# Mutating a minibinder against sugar fermentation stimulation protein B

The starting design is an 82-residue minibinder that sits against a largely helical patch of its target, sugar fermentation stimulation protein B. All structures and outcomes here are computed predictions, untested by experiment.

Target: MSKVEATQTDWCRIDIVAALHKRGYSIRELSIQAGLKPDTLKNVLSRAYPKAERIIADAIGVDPAQIWPSRYAKQKDTH

Starting design: SLYPYYDDYDFDMKEIDGILYVSIEIAPNVFLPVTIDLTDVPEVPGARLKVRARGIVVIVEYDDDGWIVIDVRRATEEDELQ

Here is the predicted structure of the unmutated complex.
């Protein structure tokens, strides 16, 4: 159980929304453009959701692990 | 635009032991809790549940990543007749 290390923290909702707005998206608009129901992408703000993570991260132009390090860092910590 | 009757609701959600807890911000810092019991619901792709609480409808759907919230909106008269 050696999991004590300094890591980046997940982006807060405000930062995710702002990054999308800089690219001309709202979360709702992006959800619709992806062919999903309008509220579907919002789930990513509450829980791990790999499909939505990829969609959001692609729209921002970074890897999902940069936005949600906690969702990906635990996999690395166990190995 | 946090006016109480807008259509784009922010929400947070957590699933614990088959119970989905959804917290919906219906006005600035005013939250409506909604719970959805999924313990006896078959996990079939595309399955949906609709729950109503205090004029708000929440719809969830089972997909490849589990239960997700797909719609949070104001209830219509037709919703009230169910």
């Amino acid at each position: 159980m050696s999991k004590v290390e300094a890591t980046q923290t997940d982006w807060c909702r405000i930062d995710i929304v702002a990054a999308l707005h800089k690219r001309g998206y709202s979360i709702r608009e992006l959800s619709i453009q992806a062919g999903l129901k309008p509220d579907t992408l919002k789930n990513v703000l509450s829980r791990a959701y790999p499909k939505a993570e990829r969609i959001i991260a692609d729209a921002i132009g970074v890897d999902p692990a940069q936005i949600w390090p906690s969702r990906y860092a635990k996999q690395k910590d166990t190995h | 635009s946090l006016y109480p009757y807008y259509d784009d609701y922010d929400f947070d959600m957590k699933e614990i032991d088959g119970i989905l807890y959804v917290s919906i911000e219906i006005a600035p810092n005013v939250f409506l809790p909604v719970t959805i019991d999924l313990t006896d619901v078959p996990e079939v792709p595309g399955a949906r549940l609709k729950v109503r609480a205090r004029g708000i409808v929440v719809i969830v759907e089972y997909d490849d990543d589990g239960w997700i919230v797909i719609d949070v909106r104001r209830a219509t008269e037709e919703d009230e007749l169910q």

The binder's first strand runs past target K42, N43, S46 and R47, while its sixth strand makes backbone hydrogen bonds with target D39, N43 and R47. Binder loop residues D8 and D10 form salt bridges, the former with target R28 and K42, the latter with target R13.

## V to K at position 72

Q: Does the variant with V to K at position 72 show enhanced affinity over the start?

A: No, predicted affinity is diminished. This sixth-strand position loses its backbone hydrogen bond to target D39, and the lysine lies near target K42, where like charges probably repel.

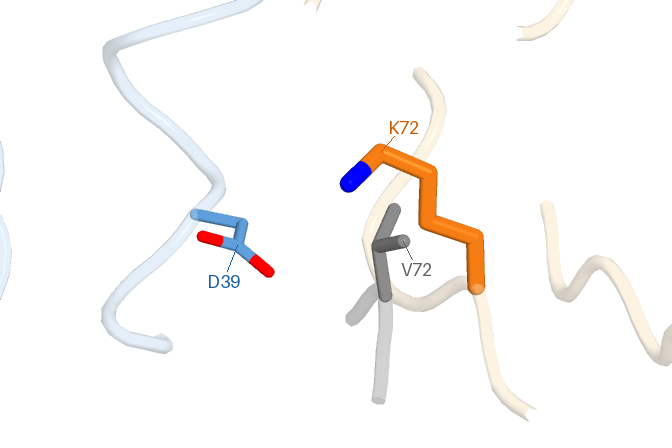
V to K at position 72 beside target D39, with the old side chain gray, the new one orange and the target blue. Each close-up shows one of several predicted models, with close polar atoms joined by dashes; the text follows the consensus of the predictions, so the two can differ.

## V to S at position 72

Q: Would V to S at position 72 compromise the binder's hold?

A: Yes, the modelled hold loosens. Serine keeps the backbone bond to target D39, but favors strands less than valine does, which may matter here.

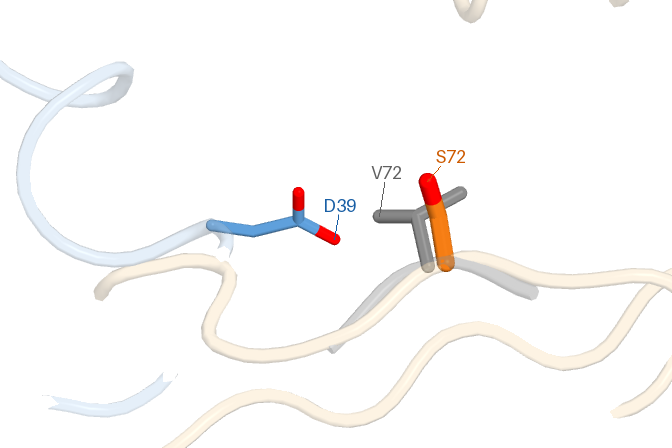
V to S at position 72, with target D39.

## I to F at position 70

Q: Is I to F at position 70 worth pursuing?

A: Not for binding, which is predicted to stay about the same. Either side chain rests against target K37 from the sixth strand. The start remains the best design so far.

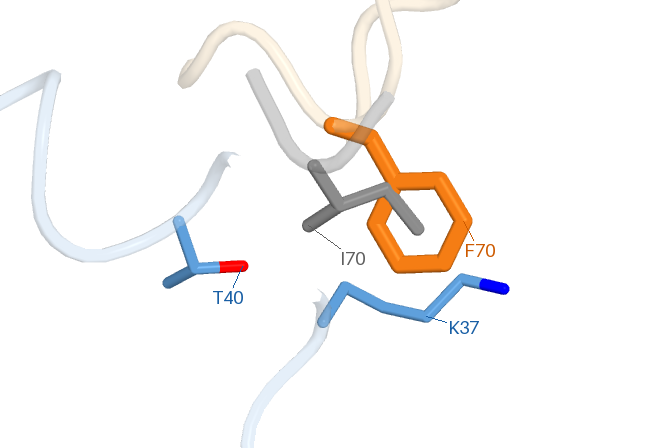
I to F at position 70, with target K37 and T40.

## D to W at position 63

Q: Is D to W at position 63 a gain or a loss for binding?

A: A large predicted loss. The loop aspartate hydrogen-bonds to target Y49. With tryptophan, the binder cannot be placed reliably, so the cause is uncertain.

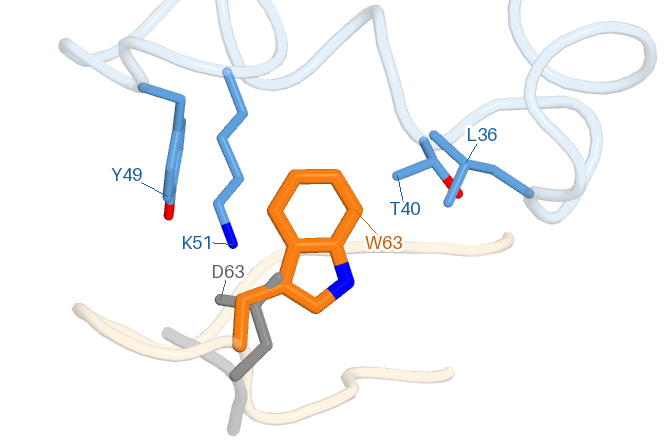
D to W at position 63, with target L36, T40, Y49 and K51.

## I to F at position 68

Q: Does I to F at position 68 impair binding?

A: No, it improves predicted binding and is carried forward. This sixth-strand residue still touches target N43 and Y49 and now reaches R47, plausibly because a broad ring suits their flat side-chain groups. Target R47 also gains a salt bridge with binder E15 but loses a backbone hydrogen bond with binder D65.

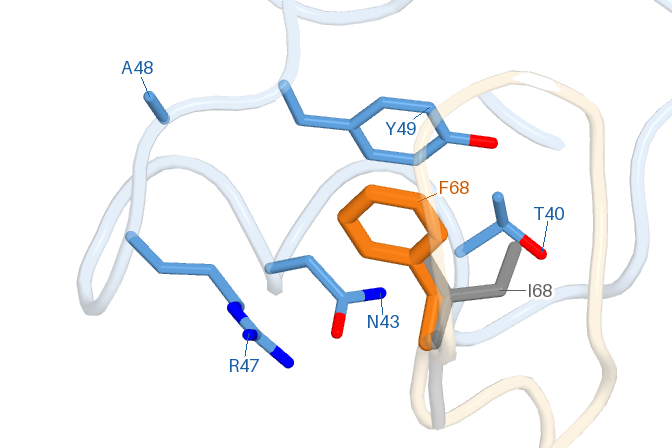
I to F at position 68, with target N43, R47 and Y49.

## M to I at position 13

Q: Does M to I at position 13 enhance affinity over the best design so far?

A: Yes, computed affinity is enhanced, and the mutation stays. Isoleucine retains the backbone bond to target S46 and contact with R47, though it no longer lies against N43 or S46. Binder F11 now meets target N43. The branched side chain may steady the first strand.

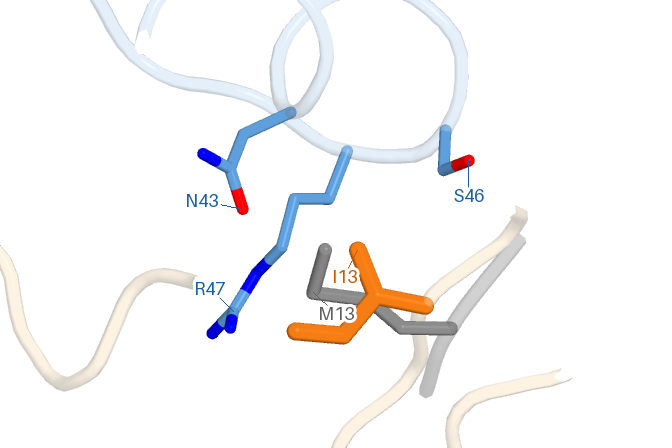
M to I at position 13, with target N43, S46 and R47.

## F to W at position 11

Q: Would F to W at position 11 compromise the hold?

A: Unlikely; the hold is predicted to tighten, and tryptophan is kept. This first-strand residue preserves its contacts with target R13, K42 and N43, and now both touches and hydrogen-bonds to D39. Its ring NH, a donor that phenylalanine lacks, probably helps offset the salt bridges lost between binder D8 and target R28 and between binder D12 and target R13.

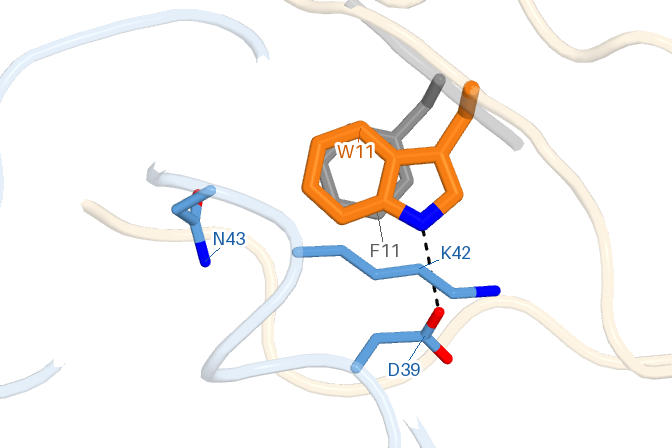
F to W at position 11, with target D39, K42 and N43.

## I to L at position 70

Q: Is the variant with I to L at position 70 worth pursuing?

A: No, it is predicted to bind far worse. Local contacts with target K37 and D39 persist, but binder I13 and E15 let go of target R47, and binder D63 loses its hydrogen bond to target Y49. The different branching may shift how the binder sits.

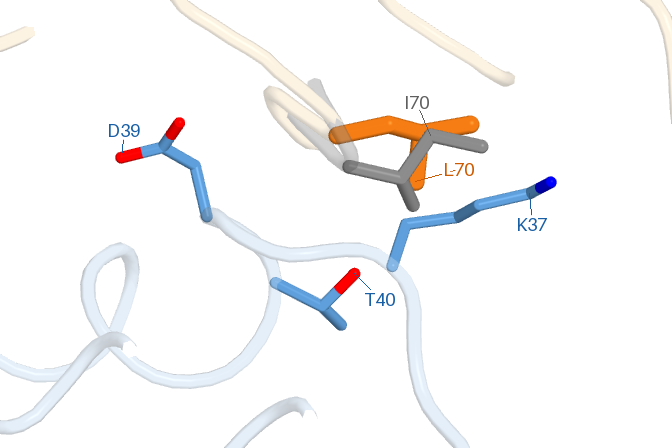
I to L at position 70, with target K37, D39 and T40.

## F to L at position 68

Q: Would you call F to L at position 68 a gain or a loss?

A: A large loss in modelled binding. Leucine reaches target R47 but not N43 or Y49, and binder W67 and V69 lose their backbone bonds to the target. The ring seemingly helps seat this strand.

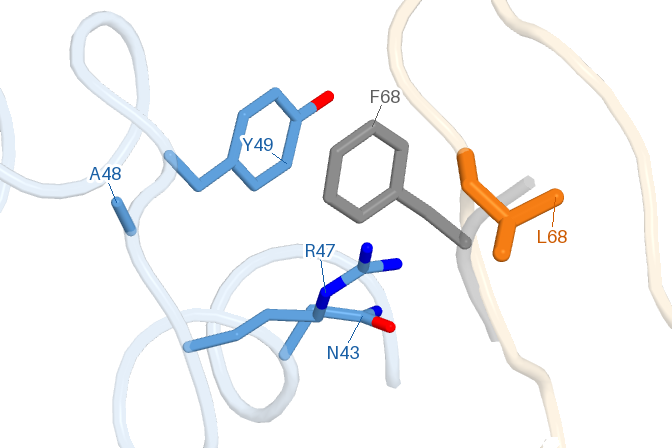
F to L at position 68, with target N43, R47 and Y49.

## I to S at position 13

Q: Does I to S at position 13 impair binding?

A: Yes, predicted binding is severely impaired. The backbone bond to target S46 survives, but packing against target R47 disappears. Serine is probably too small and polar to cover the arginine's hydrocarbon stem.

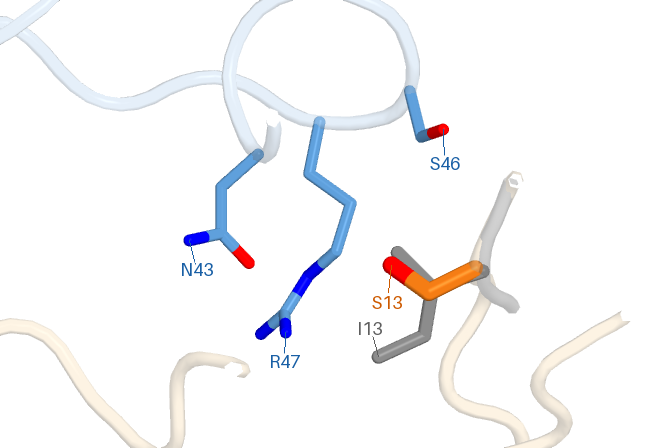
I to S at position 13, with target N43, S46 and R47.

## V to Q at position 69

Q: Does the variant with V to Q at position 69 show enhanced affinity?

A: No, expected affinity is greatly diminished. Valine's backbone hydrogen-bonds to target N43 from the sixth strand. The variant has no dependable bound arrangement, so its contacts cannot explain the drop.

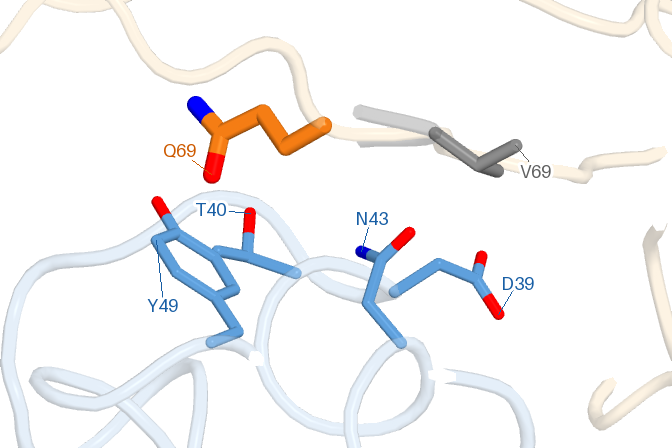
V to Q at position 69, laid onto the earlier design's pose, with target D39, T40, N43 and Y49.

## D to G at position 63

Q: Would D to G at position 63 compromise the hold?

A: Yes, the predicted hold weakens. Aspartate leans on target Y49 and hydrogen-bonds to it, whereas glycine makes no lasting contact and may loosen the loop.

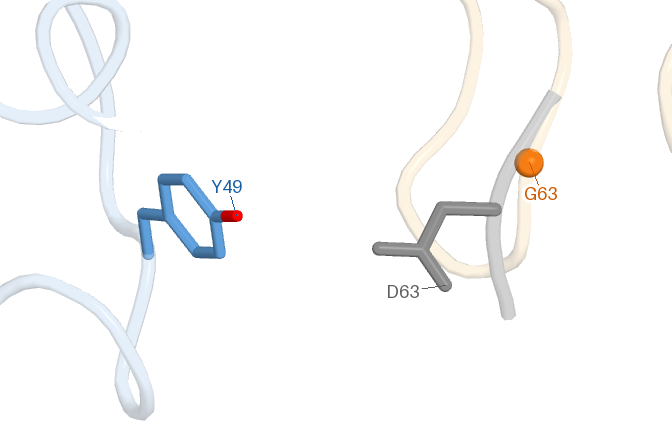
D to G at position 63, with target Y49.

## S to Y at position 1

Q: Is S to Y at position 1 worth pursuing?

A: No, computed binding is worse. The terminal serine only grazes target E29, and tyrosine finds no stable partner. The contacts offer no clear explanation.

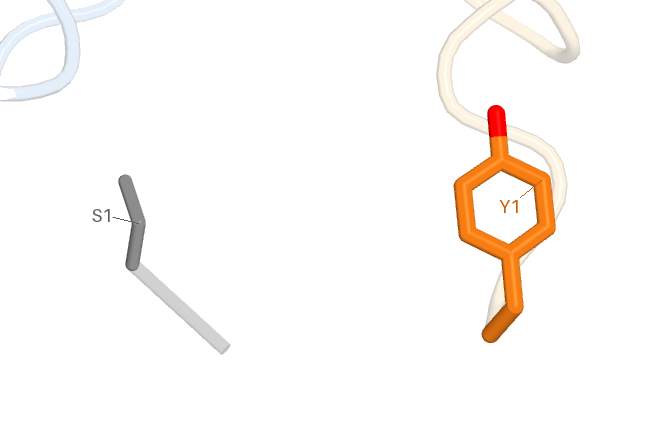
S to Y at position 1, with the old binder laid onto the new pose and no target residue near enough to draw.

## L to F at position 20 and D to E at position 71

Q: Together, are L to F at position 20 and D to E at position 71 a gain or a loss?

A: A predicted gain, and both are carried forward. On the second strand, phenylalanine settles against target R47, which leucine only brushes. On the sixth, glutamate meets target P38, perhaps easing the repulsion between the shorter aspartate and target D39. Binder D12 also gains bonds to target R13 and S46, and binder D63 a salt bridge to target K51. Neither mutation can be credited alone.

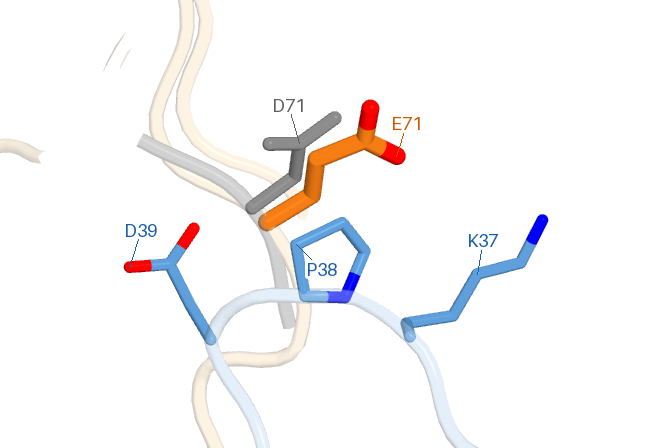
D to E at position 71, with target K37, P38 and D39.

## D to L at position 7 and E to A at position 71

Q: Do D to L at position 7 and E to A at position 71 impair binding?

A: Yes, modelled binding falls sharply. Loop position 7 loses its backbone hydrogen bond to target R28, while alanine gives up target P38 and merely skims D39. Either loss could be responsible.

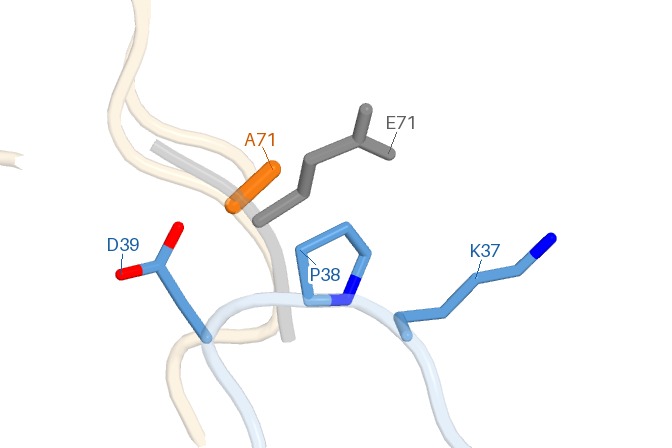
E to A at position 71, with target K37, P38 and D39.

## D to L at position 8 and E to M at position 71

Q: Do D to L at position 8 and E to M at position 71 enhance affinity?

A: No, predicted affinity is greatly diminished. Leucine still touches target R28, and methionine target P38, but position 8's salt bridge to target K42 vanishes. Binder I13 and D63 also lose contacts. Removing negative charge may hurt on this basic surface, though the mutations' effects cannot be separated.

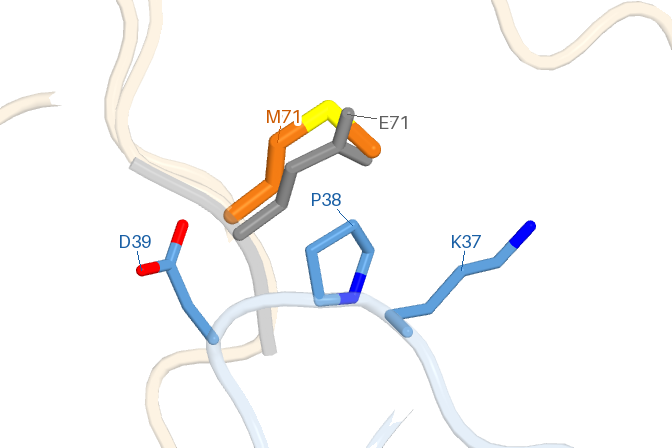
E to M at position 71, with target K37, P38 and D39.

## What this target wants from a binder

The best design overall carries the new residues W11, I13, F20, F68 and E71. It is predicted to bind far better than the start, with a confidently modelled interface.

Final design: SLYPYYDDYDWDIKEIDGIFYVSIEIAPNVFLPVTIDLTDVPEVPGARLKVRARGIVVIVEYDDDGWFVIEVRRATEEDELQ

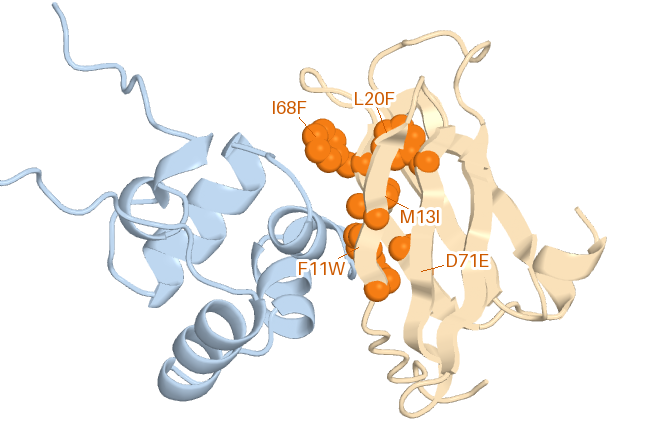
The final complex, with the target pale blue, the binder pale orange and side chains that differ from the start as orange spheres.

The predictions favor backbone hydrogen bonds from the binder's first and sixth strands, supported by well-fitted side chains: tryptophan at 11 against target D39, K42 and N43, isoleucine at 13 against target R47, and an aromatic ring at 68 spanning target N43, R47 and Y49. Around them, binder aspartates 8, 10, 12 and 63 meet the target's positive charges. Binder F20 and E71 are favored as a pair.

The predictions argue against leucine at binder positions 68 or 70, although phenylalanine is tolerated at 70. They also disfavor the polar replacements tried at 13, 69 and 72, the loss of binder D63, and stripping the acid from position 71 together with that at 7 or 8.